The target is a restriction endonuclease from Lactobacillaceae.

Target sequence: MIKQLTIGATYSNAEVAEAFGVSTQGGMRKSNANNCLVLISKESANLYPDKWDGEVLNYSGMGQQGDQRLDYSQNRALAQSRDTDLTVYLMINKEPNRYVNYGEVELVQDPYMMFDGHRNVAIFPIQPLVKKAKD

Starting nanobody, numbered sequentially along the chain: EVKLVESGGGLVQPGGSLRLSCAASGSTLSIYEMGWYRQTPGKQRDLVADIESDGSTNYGDSVKGRFTISRDNTKNTVYLQMNSLKPEDTAVYYCYGVTPDDRVYWGQGTQVTVSS

Here is the predicted structure of the unmutated complex.
Amino acid sequence: MIKQLTIGATYSNAEVAEAFGVSTQGGMRKSNANNCLVLISKESANLYPDKWDGEVLNYSGMGQQGDQRLDYSQNRALAQSRDTDLTVYLMINKEPNRYVNYGEVELVQDPYMMFDGHRNVAIFPIQPLVKKAKD
Amino acid sequence: EVKLVESGGGLVQPGGSLRLSCAASGSTLSIYEMGWYRQTPGKQRDLVADIESDGSTNYGDSVKGRFTISRDNTKNTVYLQMNSLKPEDTAVYYCYGVTPDDRVYWGQGTQVTVSS
């Protein structure tokens, strides 16, 4: 059973893992028992603008070596999420061991492949169902 | 109880390479995540790279394809191979580690200077 976290509140990695029944590692953490997928997005305050386009986050998929694939592992689960009962959550990692809960998200456009300057990556346009409270 | 010691910084010409190391010591051998942030004067720390104990990595966009993070779990040591260095890579590089007891540890920093 998923423990309910407050949208906009900050949690540790251990608290996220306990709340959703997911691993403490990886950017896309699936729980089969809870039928959920927790997306981790790391934020860099000083390197680039957020990949947000309005209220849509263009989330990059998993795969560390070479081109990513839409039909593999958690990428496939997310790509098919509009056709399944999978619940998808977003946590934004603002700094080490500090994750801000953005709550449940949904895929709002078809995912696509994009060259990021170094390799082809899978892009998942997702949007929080409930807006995050402002600072 | 966990102490992080960085090494390998220095002065290098543009286009050059450096390899940073960060060794963790203390009572715990289980560290979820290790990585590097860097800071230039007057700016906030920026993520350079991190690596989890399962080998999963993340990179800052400005270093992708040029920097490689790796980890030796038996030594609790993280390495950052920095290739094709540019003047904008000049910064103090801080190692960090996240432990299972929800603590974050930081090293003292090592200076990297990329200049002719």

Every structure and outcome described here is computed, and none rests on a binding measurement.

## Mutant 1: Asp50→Glu and Asp54→Thr

The variant carrying Asp50→Glu and Asp54→Thr, both in CDR2, is predicted to keep roughly the affinity of the starting design. Like the aspartate, Glu50 lies against target Lys42 and forms a salt bridge with it, so a longer acid appears to fit. Thr54 retains the backbone hydrogen bond to target Gln25 but no longer packs against that residue. Neither replacement is kept.

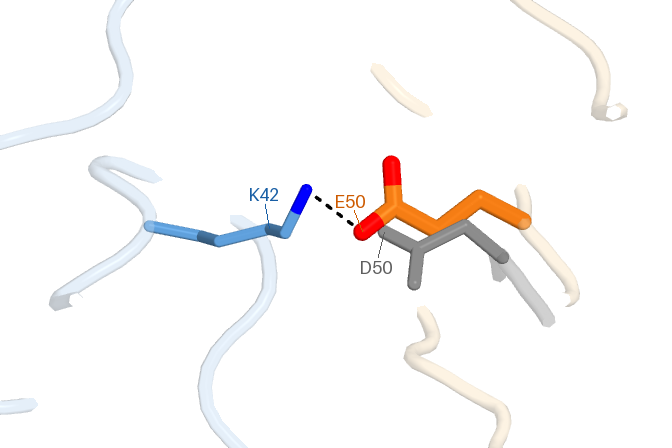
Asp50→Glu beside target Lys42, with the old side chain gray, the new one orange and target residues blue, as in all close-ups. Dashes in these pictures mark polar contacts in a single prediction; the text follows the consensus of the predictions, so the two can differ.

## Mutant 2: Asn58→Leu and Tyr96→Phe

According to the structural model, Asn58→Leu in CDR2 together with Tyr96→Phe in CDR3 decreases binding. Leu58 preserves the contact with target Lys42 and also reaches target Leu47, while Phe96 rests on target Pro96 as the tyrosine does. Binder Arg45 even gains a salt bridge to target Glu95. These contacts do not explain the decline, and both replacements are discarded.

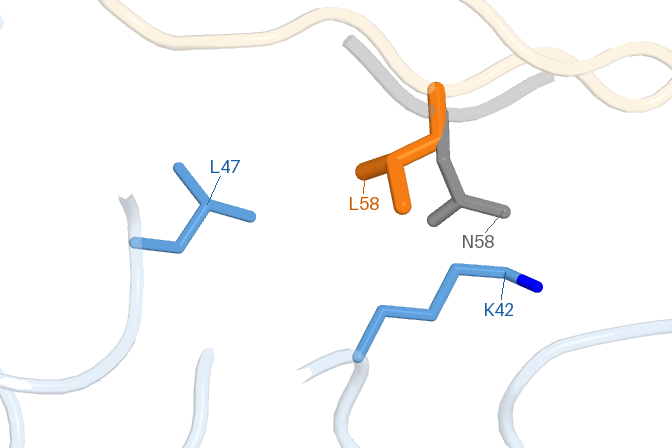
Asn58→Leu with target Lys42 and Leu47.

## Mutant 3: Ser53→Asp

The Ser53→Asp variant seemingly has a far lower predicted affinity than the running best. In CDR2, Ser53 hydrogen-bonds to target Gln25 through both backbone and side chain, whereas the mutant cannot be placed reliably on the target. A larger, charged group probably disrupts a close fit suited to a small hydroxyl. The serine stays.

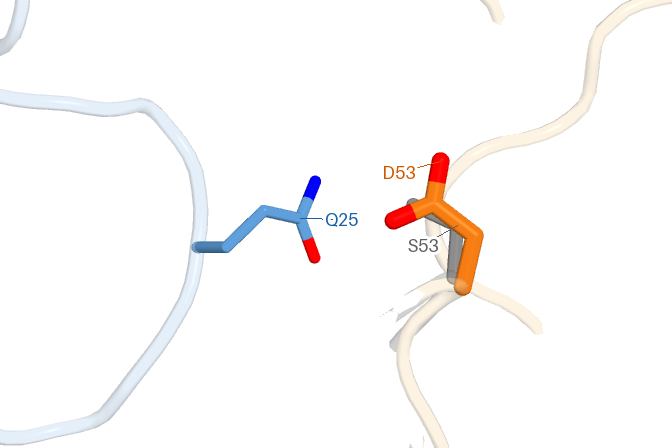
Ser53→Asp with target Gln25.

## Mutant 4: Arg103→Tyr

The model suggests that Arg103→Tyr in CDR3 leaves affinity lower than before. The arginine only grazes target Asn97, and the tyrosine makes no lasting contact. Elsewhere, the hydrogen bond between binder Thr57 and target Gln64 disappears, which may reflect a shift in how the nanobody sits. Arg103 is retained.

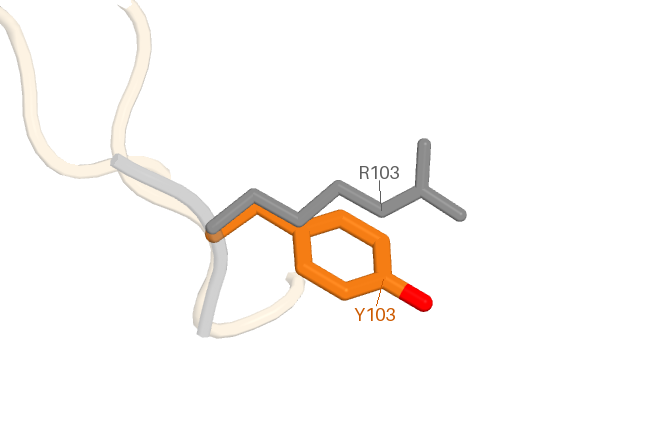
Arg103→Tyr, with no target residue near enough to be drawn.

## Mutant 5: Asp54→Leu

The Asp54→Leu variant is expected to gain affinity for the target. Both residues pack against target Gln25 and hydrogen-bond to it through the backbone, and binder Asp61 now also touches target Leu47. Since the hydrogen bond needs no particular side chain, leucine may help by covering Gln25 without the cost of partly burying a charge. This mutant becomes the running best.

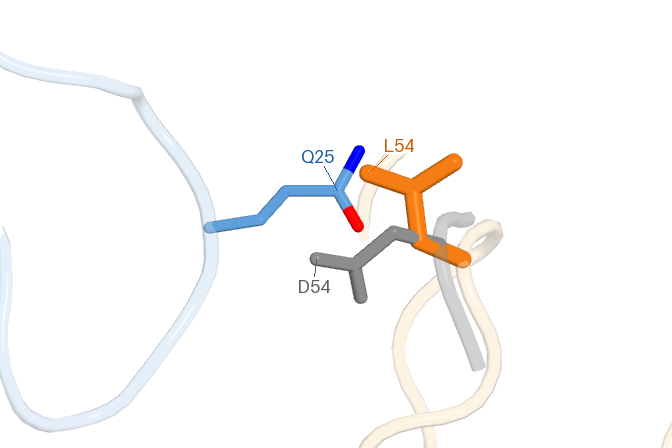
Asp54→Leu with target Gln25.

## Mutant 6: Leu54→Ile and Asp102→Ile

In the structural model, combining Leu54→Ile with Asp102→Ile sharply decreases binding, and no credible complex emerges. In the running best, Leu54 lies on target Gln25, and Asp102 in CDR3 hydrogen-bonds to target Ser12 and Asn97. Isoleucine alters the branching at the first position and removes side-chain hydrogen bonding at the second, but this mutant cannot separate the two effects. Neither is adopted.

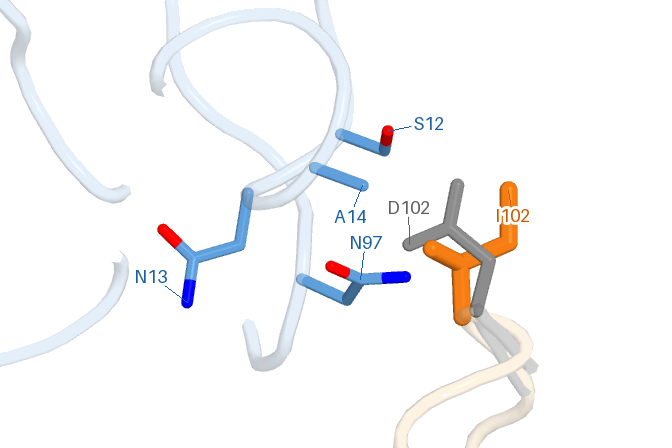
Asp102→Ile with target Ser12, Asn13, Ala14 and Asn97.

## Mutant 7: Leu29→Phe and Leu54→Asn

With Leu29→Phe and Leu54→Asn, predicted affinity appears about the same as that of the running best. Position 29, in CDR1, has no persistent target contact with either side chain. Asn54 preserves both the packing and the backbone bond to target Gln25. This hints that a neutral residue able to lie on Gln25 matters more than hydrophobicity itself, although the second replacement clouds the comparison. The running best is unchanged.

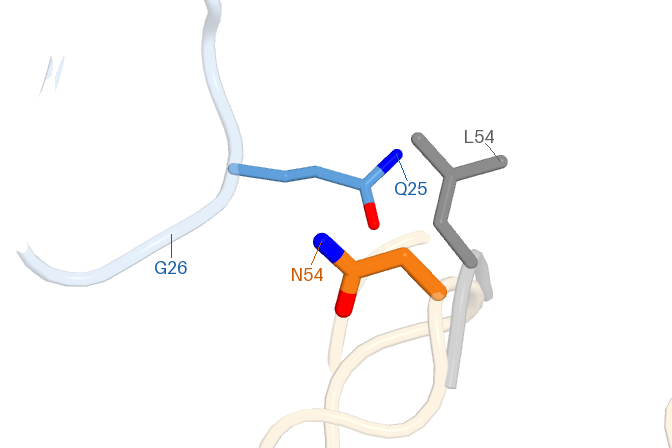
Leu54→Asn with target Gln25 and Gly26.

## Mutant 8: Tyr32→Ile and Thr57→Leu

The model suggests that Tyr32→Ile in CDR1 and Thr57→Leu in CDR2 together raise affinity. Like the tyrosine, Ile32 only brushes target Asn13, Thr24 and Gln25. At position 57, the threonine's hydrogen bond to target Gln64 gives way to one from the leucine backbone.

The gains in contact lie elsewhere: binder Glu52 forms a salt bridge with target Arg29, and binder Asp102 packs against target Ala14 and hydrogen-bonds to its backbone. The pair may let the loops settle more closely, though neither replacement can be credited alone. Both are carried forward with Leu54 in the new running best.

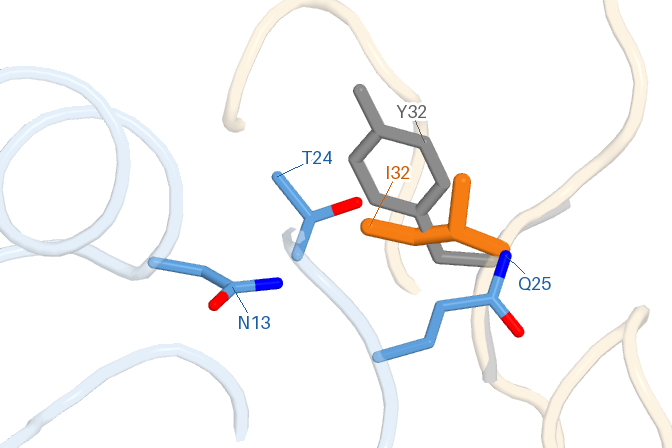
Tyr32→Ile with target Asn13, Thr24 and Gln25.

## Mutant 9: Asp50→Glu and Ser53→Gly

The variant with Asp50→Glu and Ser53→Gly is predicted to lose much of its affinity, and its position on the target becomes uncertain. Glutamate keeps the salt bridge to target Lys42 in mutant 1, so suspicion falls on Gly53, which lacks the hydroxyl that bonds to target Gln25 and may loosen the loop. The backgrounds differ, however, and the glycine is not tested alone. Both replacements are dropped.

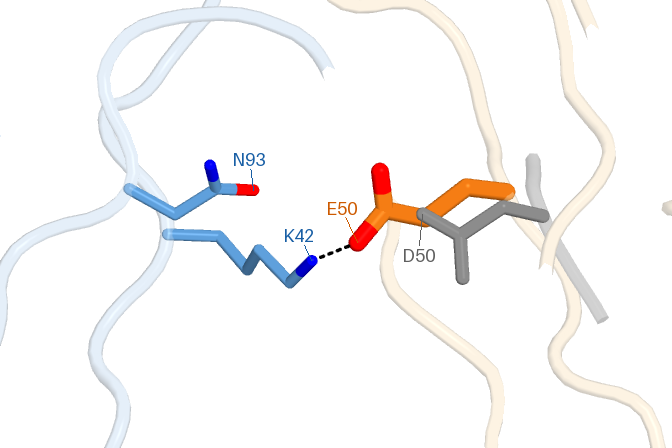
Asp50→Glu with target Lys42 and Asn93.

## Mutant 10: Asp102→Tyr

According to the structural model, Asp102→Tyr greatly decreases binding, leaving no dependable arrangement of the two proteins. Asp102 hydrogen-bonds to target Ser12, Asn97 and the backbone of Ala14. A compact carboxylate can accept several such bonds at once, a pattern that a bulky ring with one distant hydroxyl is unlikely to reproduce. The aspartate remains.

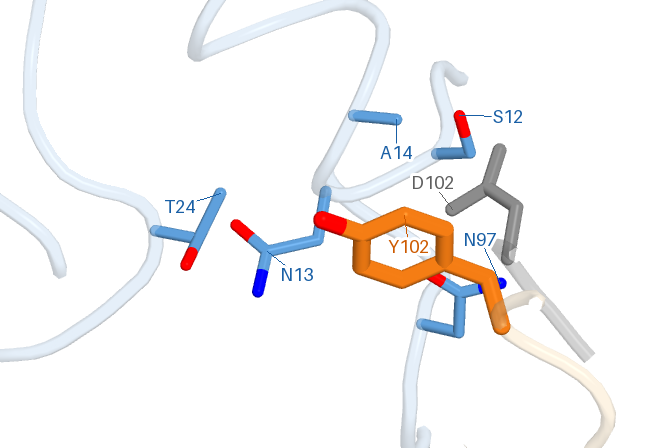
Asp102→Tyr with target Ser12, Asn13, Ala14, Thr24 and Asn97.

## Mutant 11: Asp50→Asn

Compared with the running best, the Asp50→Asn variant seems to have far lower affinity in the prediction, which yields no convincing complex. Asparagine nearly matches aspartate in size but cannot form the salt bridge with target Lys42. Given that glutamate is tolerated in mutant 1, negative charge appears to matter more here than exact length. Asp50 is kept.

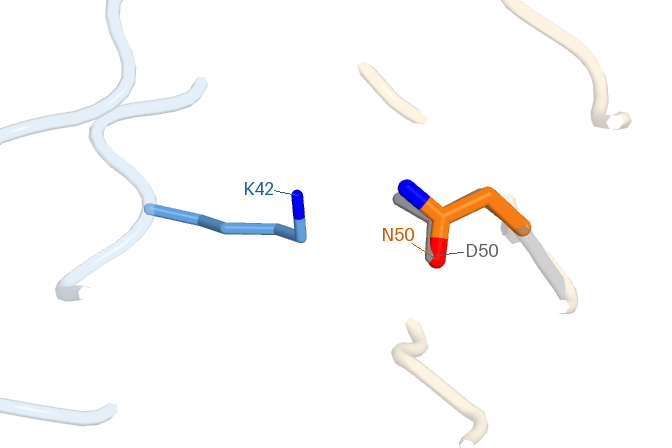
Asp50→Asn with target Lys42.

## Mutant 12: Ile32→Leu

The model suggests that Ile32→Leu leaves affinity about where it was. Both isomers make only glancing contact with target Asn13, Thr24 and Gln25, so the position of the branch probably matters little at this loosely engaged site. The running best retains Ile32.

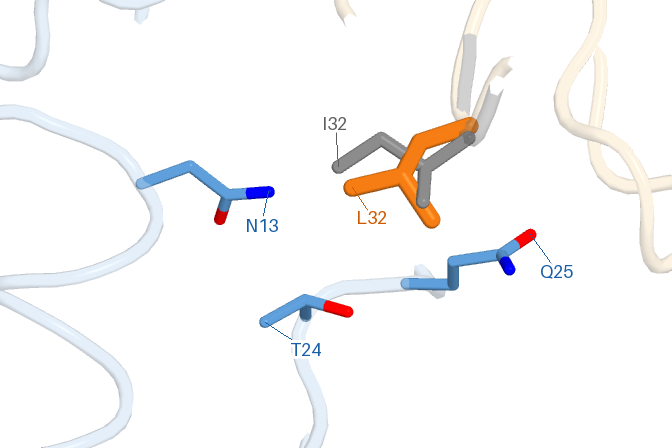
Ile32→Leu with target Asn13, Thr24 and Gln25.

## Mutant 13: Leu54→Asp

The Leu54→Asp variant, which restores the starting residue, is expected to lose affinity. The local contacts with target Gln25 survive, but binder Glu52 loses its salt bridge to target Arg29, and binder Leu47, in the framework, no longer rests on target Ser44. An extra negative charge near Glu52 may unsettle the loop. In agreement with mutant 5, leucine is preferred and stays.

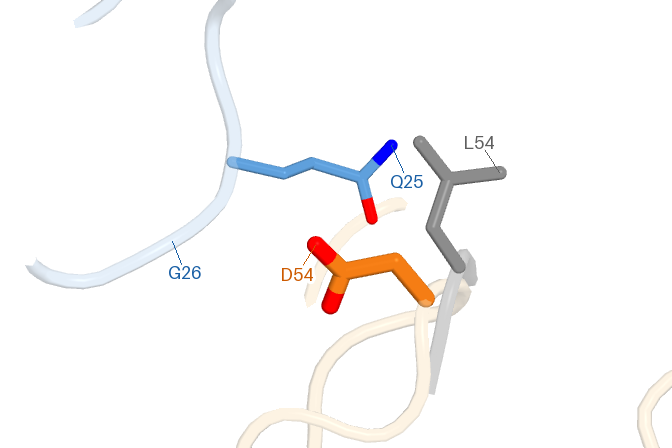
Leu54→Asp with target Gln25 and Gly26.

## Mutant 14: Glu52→Thr and Asp102→Ile

In the structural model, Glu52→Thr with Asp102→Ile decreases binding severely, and no reliable binding mode is found. Glu52, in CDR2, packs against target Gln25, hydrogen-bonds to the backbone of Gly26 and pairs with Arg29. Threonine is shorter and uncharged, but its effect cannot be separated from the removal of the Asp102 carboxylate. Neither replacement is retained.

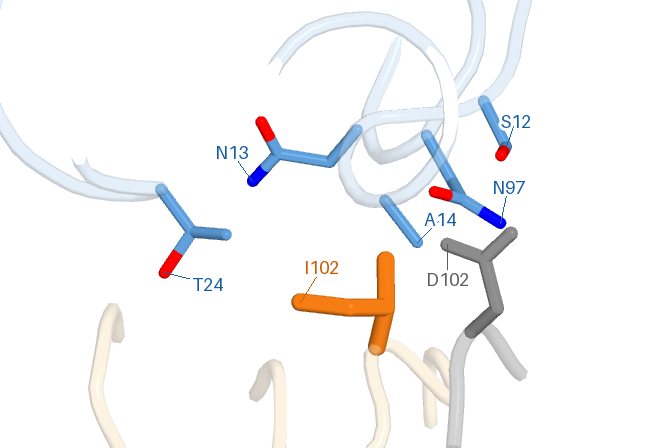
Asp102→Ile, from the double mutant, with target Ser12, Asn13, Ala14, Thr24 and Asn97.

## Mutant 15: Asp102→Ile

With Asp102→Ile alone, predicted affinity is apparently far below that of the running best, again without a trustworthy complex. As with tyrosine, the likely cause is loss of the carboxylate's hydrogen bonds around target Ser12, Ala14 and Asn97. This replacement could by itself account for mutants 6 and 14, which therefore say little about Ile54 or Thr52. It is not kept.

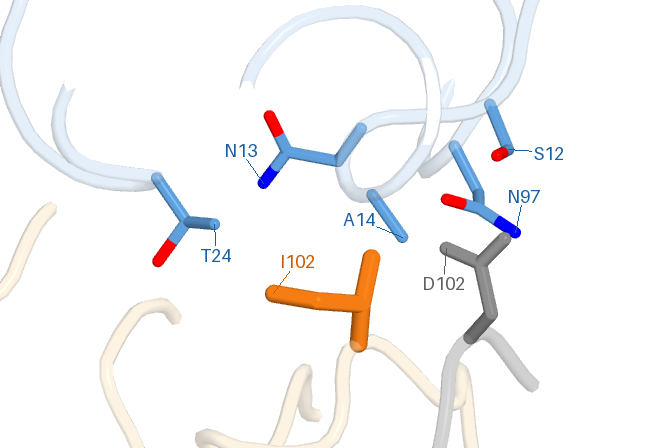
Asp102→Ile with target Ser12, Asn13, Ala14, Thr24 and Asn97.

## The resulting design and the target's preferences

The best design overall is mutant 8, which carries Tyr32→Ile, Asp54→Leu and Thr57→Leu. It is predicted to bind far better than the starting nanobody, although confidence in the modelled interface is only moderate.

Final sequence: EVKLVESGGGLVQPGGSLRLSCAASGSTLSIIEMGWYRQTPGKQRDLVADIESLGSLNYGDSVKGRFTISRDNTKNTVYLQMNSLKPEDTAVYYCYGVTPDDRVYWGQGTQVTVSS

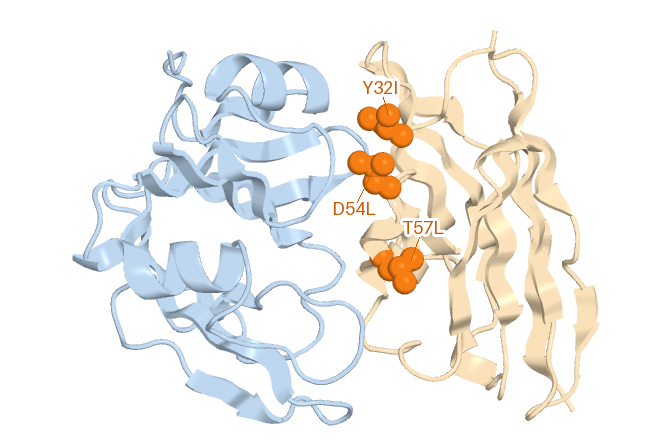
The final complex, with the target pale blue, the binder pale orange and side chains that differ from the start shown as orange spheres.

The predictions favor a binder that preserves three polar anchors: an acid at position 50 for target Lys42, serine at 53 for target Gln25, and aspartate at 102 for target Ser12, Ala14 and Asn97. Binder Glu33 and Glu52 add salt bridges to target Lys42 and Arg29, respectively, while binder Tyr37, Tyr96, Val98, Val104 and Trp106 cover target Pro96 and Asn97. The individual contributions of these supporting residues are untested.

Around the anchors, the predictions favor an uncharged side chain at 54 that packs on target Gln25, with leucine the best supported, and isoleucine or leucine at 32 paired with leucine at 57. They argue against neutralizing position 50, placing aspartate at 53 or 54, and putting a hydrophobic or aromatic residue at 102. Tyrosine at 103 and the combination of Leu58 with Phe96 are also disfavored.